# A minibinder against a Bacteroidales redoxin

A tryptophan, set just before a Cys-Pro-Pro-Cys motif, was the landmark of the site on this target, a redoxin family protein from Bacteroidales. All structures and outcomes described here were computed predictions, untested by experiment.

Target sequence: MRKSLLLVVTTLLLATTSCASKTSKKESLSTNTQETPMSIANPSNPDAIPATIVPISTELNGHDAFDSLKKKYRGKVVLIDFWATWCPPCRAAMKEVDLIKTELQKKGAVFVYITGETSPEAEWKNALQIISGDHYRLTDKQWSELGGELNMAGIPAYMLLNKDGSVAFSNITQGGYPGNSLLQNLIETALTK

Starting binder, 63 residues: VRRVRDLYFYLPEVGTIFQREAIVPDDDDDDASSRTLILRDVATGKRYAYDMKRRKLTLTDAN

Computed backbone of the complex, before any changes:
């Protein structure tokens, strides 16, 4: 049995393709806004789950901004909380939700907080030190467009998304804190899907 | 703290924070976009009706 000589050969043609394949990264650079997610630790408890500021393009209209946010969380159960730093009932509701939040986060639920430009940036970042989860700050234009599309009638207001992005619960058209018993039941049910 | 029933409404086009006093009609009518919010400007105390469908604010207490 003879194995033939292999000489390969051949010169590789240098006609390398110039597939200018990969070109730019995905970062759509919106000017002068924060483009990278930033974690904010709780200085009184550095081991607490941090808050994350999530950048979103200010060039998107309110529909597209919200749509891009929802797409980011496909595969996850997400509770969305619309709030502002000047909204005392929003902050009171967060203290109640804190009683169930860490255990639900350990089970895989994501807590998303959406505020607007009426929350001054310094006050917003200071408040986030004790509000674990993902945080978005919309422009006034985005807030107005989204609020109009959703028929938002006041804050605090909540929307729960299933893993497939469908709405499991929403009280956006009424507003108000719905209570921990209902929220926990709805979130745990969505997690079992 | 247990008071979570107070509600606030912000209209960026006007730059004003409102306390919501009512929704009209407040029943189970079918179209949420056709409701009117009764709002009080927290800074001036003036009351407004906000037509959600037309996105139009109208002063209702000029006194």
């Amino acid at each position: 049995m003879r194995k033939s000589l292999l000489l390969v050969v051949t010169t590789l043609l240098l006609a390398t393709t110039s597939c200018a394949s990969k070109t730019s990264k995905k970062e759509s650079l919106s000017t002068n806004t924060q483009e990278t997610p930033m974690s904010i630790a709780n200085p009184s408890n550095p081991d607490a789950i941090p808050a994350t500021i999530v950048p979103i393009s200010t060039e998107l209209n309110g529909h597209d901004a919200f749509d891009s946010l929802k797409k980011k969380y496909r595969g996850k159960v997400v509770l969305i909380d619309f709030w502002a730093t000047w909204c005392p009932p929003c902050r009171a509701a967060m203290k109640e939700v804190d009683l169930i939040k860490t255990e639900l986060q350990k089970k895989g639920a994501v807590f998303v907080y959406i505020t607007g430009e009426t929350s001054p940036e310094a006050e917003w970042k200071n408040a986030l030190q004790i509000i674990s989860g993902d945080h978005y700050r919309l422009t006034d234009k985005q807030w107005s467009e989204l609020g109009g599309e959703l028929n938002m009638a006041g804050i605090p207001a909540y929307m729960l998304l299933n893993k497939d992005g469908s709405v499991a619960f929403s009280n956006i058209t009424q507003g108000g804190y719905p209570g921990n018993s209902l929220l926990q039941n709805l979130i745990e049910t969505a997690l079992t899907k | 703290v247990r008071r979570v029933r107070d509600l606030y409404f912000y209209l960026p086009e006007v730059g004003t924070i409102f306390q919501r006093e009512a929704i009209v009609p407040d029943d189970d009518d079918d179209d949420a976009s056709s409701r009117t919010l009764i709002l009080r400007d927290v800074a001036t105390g003036k009351r407004y009706a906000y037509d959600m469908k037309r996105r139009k604010l109208t002063l209702t207490d000029a006194n």

The binder's first strand lay across the site, with its Tyr8 and Tyr10 against that tryptophan, the target's Trp86. Each step mutated the best design so far, called the reference, and was judged against it.

## Step 1: P12R

The binder's loop residue Pro12 rested on target Asp140, Trp143 and Ser144. When it became arginine, the complex was predicted to form far less readily. No reliable pose emerged, so contacts could not explain the loss, and the mutation was dropped.

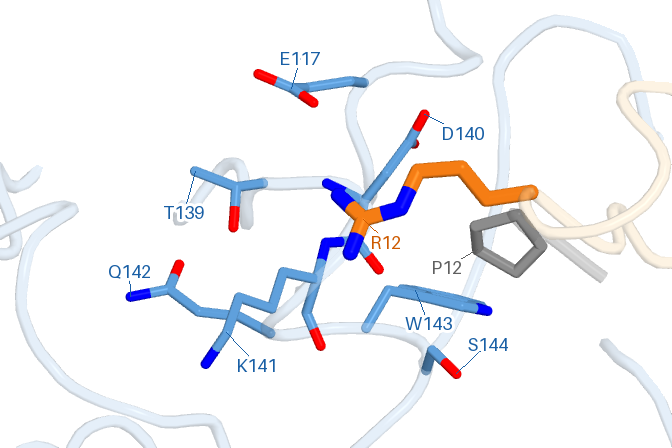
P12R overlaid on the earlier pose, with the old side chain gray, the new one orange, and target residues including Asp140, Trp143 and Ser144 blue. Here and below, any dashes link polar atoms that lie close in one sampled model; the text goes by what most predictions agree on, which may be fewer bonds.

## Step 2: D6G

Glycine replaced Asp6, a binder loop residue lying against target Pro89. Predicted affinity was neither raised nor lowered, and the reference stood. Gly6 only grazed target Pro89 and Pro156, suggesting that the aspartate's packing was worth little.

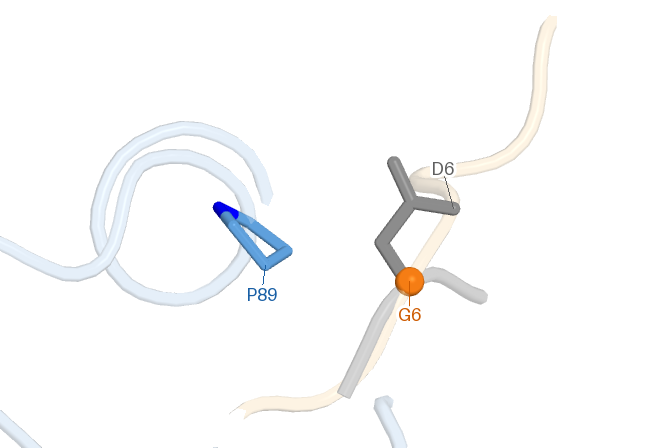
D6G beside target Pro89.

## Step 3: S33A

Ser33, in a binder loop, brushed target Asn151. With alanine in its place, the modelled target was engaged about as well as by the reference, which was retained. The faint contact persisted without the hydroxyl.

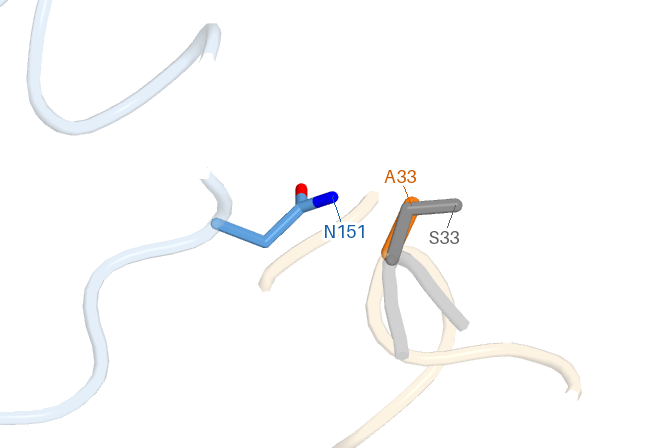
S33A beside target Asn151.

## Step 4: L7F, R20M and R35P

Binder Leu7 lay on target Gly175 and Gly176. Binder Arg20 hydrogen-bonded to the target backbone at Ala153 and Gln174, as binder Arg35 did at Thr173. With all three mutated, the complex was predicted to form far less readily, and the set was discarded. No dependable pose remained. Neither methionine nor proline can donate arginine's side-chain hydrogen bonds, but the bulkier phenylalanine could also have been responsible.

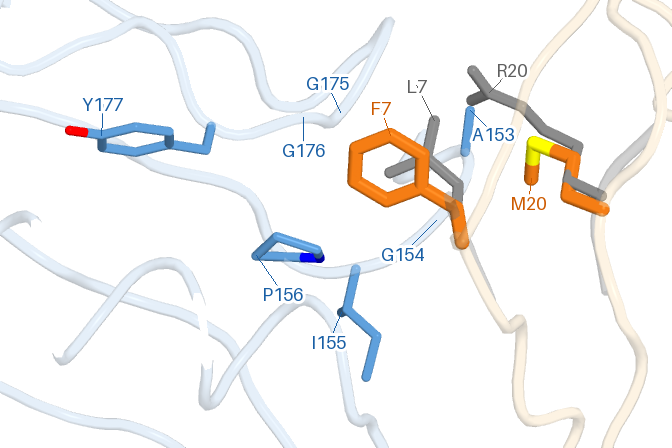
L7F and R20M overlaid on the earlier pose, near target Ala153, Gly175 and Gly176.

## Step 5: V14T

Threonine replaced Val14, a binder loop residue with no lasting target contact. Predicted affinity rose, and this variant became the reference. Thr14 made no lasting contact either, but binder Tyr10 now packed against target Asp140 and hydrogen-bonded to it. Exchanging a methyl group for a hydroxyl may have adjusted the loop and helped seat the nearby tyrosine.

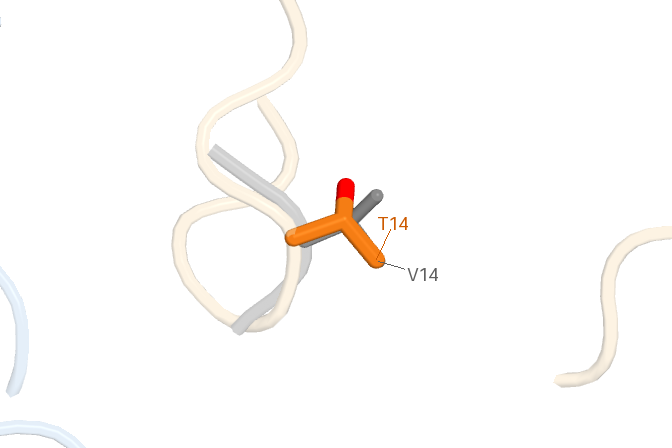
V14T, with no target residue near enough to draw.

## Step 6: R3I, L7M and R20V

In the binder, Arg3 had no stable partner, Leu7 touched target Gly175, and Arg20 bonded to the backbone of target Ala153 and Gln174. With the three mutations in place, predicted engagement was far worse, and none was kept. The pose was uncertain. As in step 4, Leu7 and Arg20 had changed together, so their contributions could not be separated.

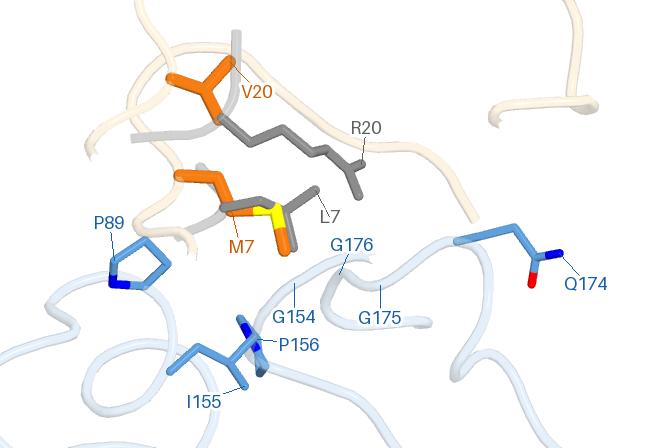
L7M and R20V near target Ile155, Gln174 and Gly175.

## Step 7: T14V, A32P and R35N

Three binder loop residues changed: Thr14, which lacked a regular contact; Ala32, which leaned on target Thr173; and Arg35, which bonded to that residue's backbone. The complex was then expected to form far less readily, and the reference stood. The binder shifted, its Pro32 still meeting target Thr173, but its Asn35 held no contact and its Tyr10 stopped packing on target Asp140. Undoing V14T and shortening residue 35 were both plausible causes.

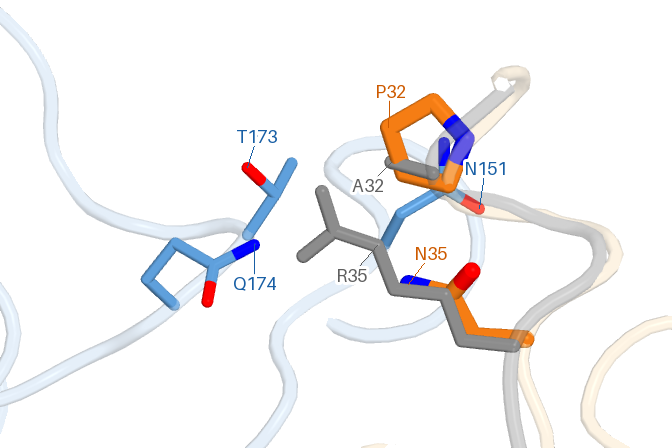
A32P and R35N near target Asn151, Thr173 and Gln174.

## Step 8: Y10V

Valine replaced the binder's Tyr10, which contacted target Trp86, Thr118 and Asp140 and hydrogen-bonded to the last. Predicted affinity fell steeply, so tyrosine stayed. The variant had no trustworthy pose. Valine suits a strand, but it was probably too short to span these partners, and it has no hydroxyl to offer a carboxylate.

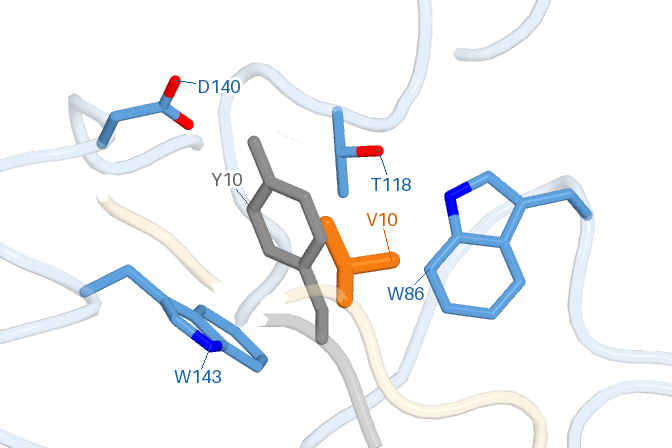
Y10V overlaid on the earlier pose, among target Trp86, Thr118, Asp140 and Trp143.

## Step 9: D6P

Binder Asp6 now only skimmed target Pro89, Ile155 and Pro156. With proline there, the modelled target was engaged worse than by the reference, and the mutation was set aside. Pro6 grazed target Pro89, while binder Arg5 gained contacts with target Pro89 and Ala92. Since glycine had been tolerated, the likelier cost was proline's constraint on the backbone just before the first strand.

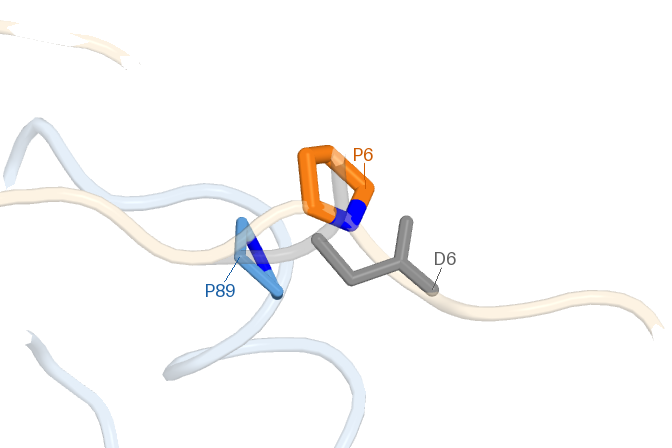
D6P beside target Pro89.

## Step 10: Y10F, E13A and D27N

Binder Tyr10 lay on target Trp86 and Thr118 and bonded to Asp140, binder Glu13 bonded to target Ser144, and binder Asp27 had no consistent partner. After these mutations, the complex was predicted to form far less readily, and they were dropped. No pose was convincing. The loss of two hydrogen-bonding groups may have mattered, although the tyrosine hydroxyl was not tested alone.

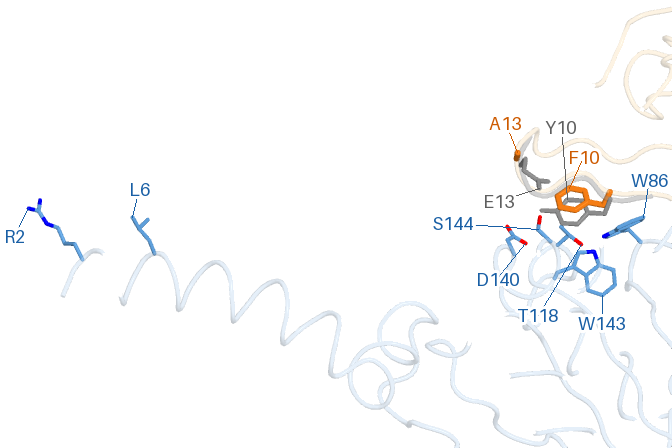
Y10F and E13A with target residues including Trp86, Asp140 and Ser144.

## Step 11: Y10L, S33L and R35S

These mutations took binder Tyr10 from target Trp86, Thr118 and Asp140, binder Ser33 from the edge of target Asn151, and binder Arg35 from target Thr173. Computed affinity was greatly lowered, leaving the reference unchanged. The binder could not be placed with confidence, perhaps because two separate anchors had been weakened at once.

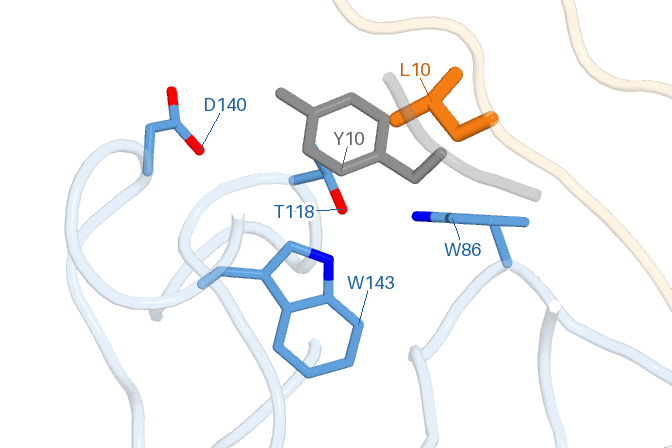
Y10L among target Trp86, Thr118, Asp140 and Trp143.

## Step 12: R35Q

Binder Arg35 donated a hydrogen bond to the backbone of target Thr173. With glutamine in place, predicted engagement was worse, and arginine was retained. Gln35 kept a bond to that backbone and added one to target Gln174, yet binder Tyr10 lost its packing on target Asp140. Arginine's reach or charge may have helped orient the whole binder in a way that an extra hydrogen bond could not replace.

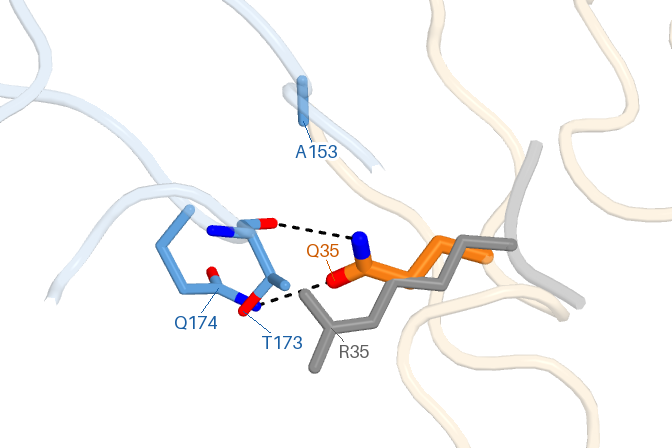
R35Q near target Ala153, Thr173 and Gln174.

## Step 13: S33A

Binder Ser33 still lightly touched target Asn151. When the Thr14-bearing reference underwent S33A, its complex was predicted to form about as readily, and the mutation was not adopted. Ala33 kept the light touch, and binder Leu7 gained packing on target Gly154 without evident benefit.

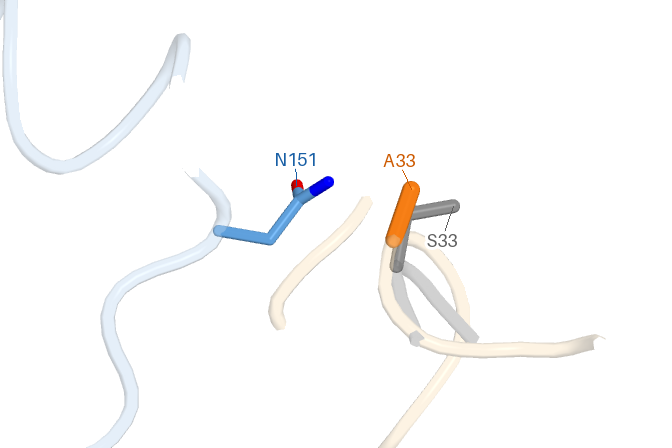
S33A next to target Asn151.

## Step 14: P12R

Arginine again replaced binder Pro12, which sat against the target's helical Asp140, Trp143 and Ser144. Relative to the reference, predicted affinity was raised, and the mutation was carried forward. Arg12 packed along target Asp140, Lys141 and Ser144 and formed a salt bridge with Asp140, while binder Glu13 lost its bond to Ser144.

Only Thr14 distinguished this variant from that of step 1. It may have arranged the loop so that the charge pairing could outweigh the loss of proline's rigidity.

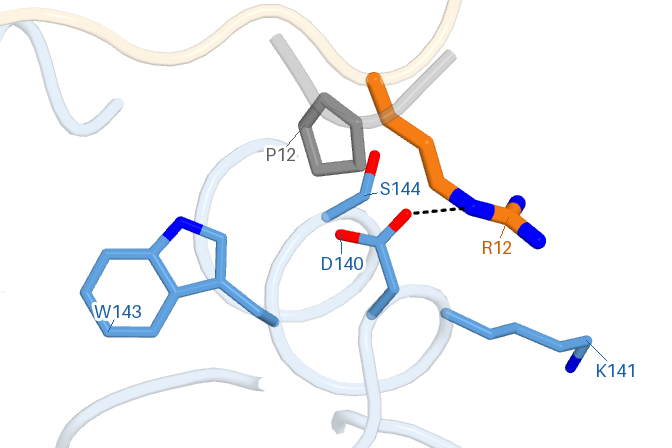
P12R among target Asp140, Lys141, Trp143 and Ser144.

## Step 15: S33A

Binder Ser33 remained in marginal contact with target Asn151. With alanine in place, the modelled target was engaged far worse than by the reference, so serine stayed. No credible pose was found. So slight a contact did not explain the result, given that the same mutation had twice been neutral.

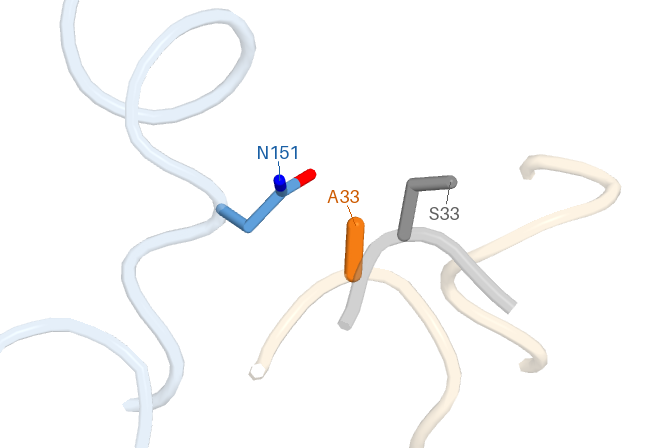
S33A overlaid on the earlier pose, beside target Asn151.

## Step 16: M52K

Met52, in a binder loop, lay against target Asn151. When it became lysine, the complex was predicted to form far less readily, and methionine was kept. The pose was unresolved, but a charged amine is costly to remove from water and may have been ill suited to a spot that a neutral side chain had filled.

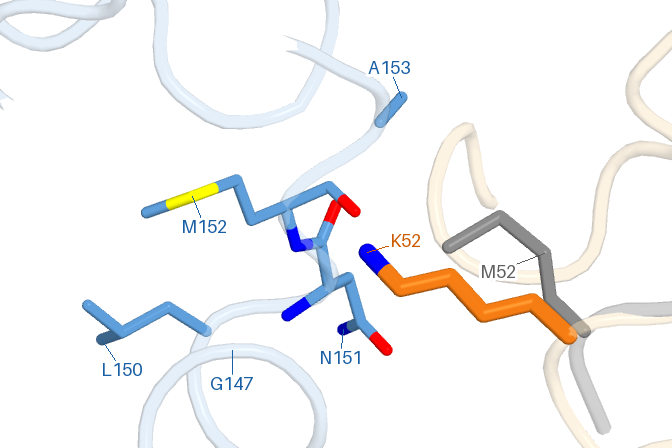
M52K overlaid on the earlier pose, near target Asn151, Met152 and Ala153.

## Step 17: R5A, I23M and A32P

In the binder, Arg5 had no persistent contact, Ile23 on the second strand met target Gln174, and Ala32 touched target Asn151 and Thr173. Mutating all three raised the predicted affinity and gave a new reference. Met23 still met target Gln174, Pro32 rested on target Thr173, and Ala5 stayed unengaged. The contacts offered no clear explanation. Proline may have stiffened its loop, or flexible methionine fitted better, but no mutation was isolated.

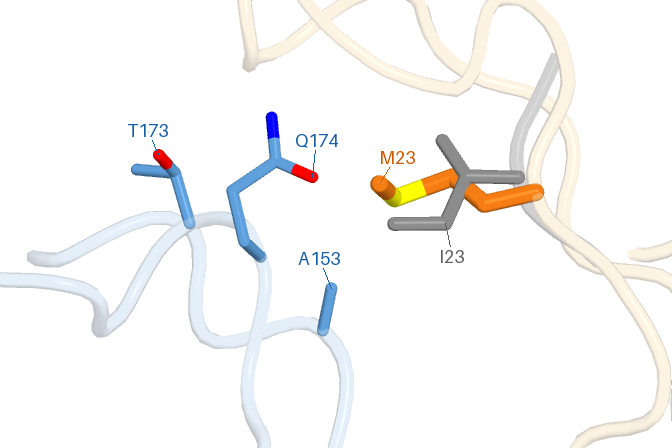
I23M near target Ala153, Thr173 and Gln174.

## Step 18: D6G, S33A and D51S

Binder Asp6 lay on target Pro89, binder Ser33 brushed target Asn151, and Asp51 on the binder's fourth strand had no regular partner. With these mutations in place, predicted engagement was about equal to that of the reference, which was retained. Gly6 and Ala33 made only glancing contacts. Binder Val4 gained packing on target Ala92 and Tyr177, and binder Leu7 on target Gly154, with no net advantage.

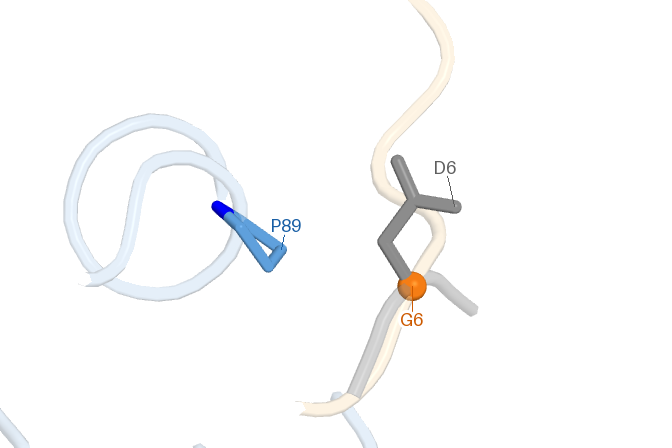
D6G next to target Pro89.

## The best design

The best design came from step 17 and carried R5A, P12R, V14T, I23M and A32P. It was predicted to bind far better than the starting binder, and its interface was modelled with confidence.

Final sequence: VRRVADLYFYLRETGTIFQREAMVPDDDDDDPSSRTLILRDVATGKRYAYDMKRRKLTLTDAN

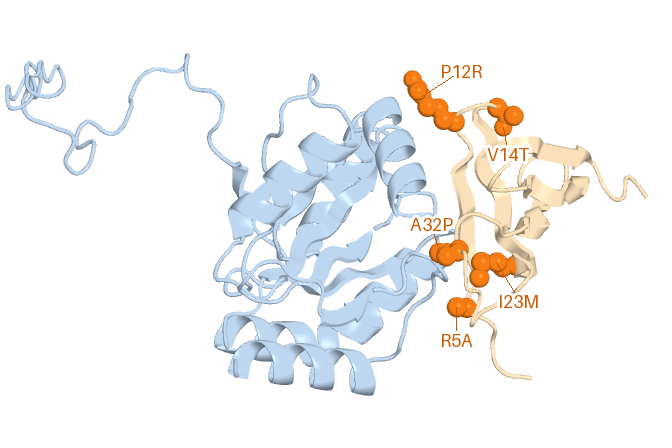
The final complex, with the target pale blue, the binder pale orange, and side chains that differ from the start as orange spheres.

## What this target wanted from a binder

The predictions favored an aromatic strand across the target's Trp86. Binder Tyr8, never mutated, covered target Trp86 through Pro89 and paired backbone to backbone with Ile155. Binder Tyr10 supplied a ring for target Trp86 and Thr118 and a hydrogen bond for Asp140. Arginine at binder position 12 added a salt bridge to the same aspartate, but was favored only once threonine occupied position 14.

Along the target's loops, the preferred designs offered long hydrogen-bond donors to the backbone: binder Arg20 to target Ala153 and Gln174, and binder Arg35 to target Thr173. Uncharged packing surrounded them, from the binder's Leu7, Phe9, Met23, Pro32, Leu37 and Met52. Of these residues, only Arg35 and Met52 were tested singly.

The predictions disfavored valine at binder position 10, glutamine at 35, lysine at 52, proline at 6, and both sets that replaced Leu7 and Arg20. Alanine at 33 never brought a gain and was once very costly, so its tolerance in one background was no guarantee for another.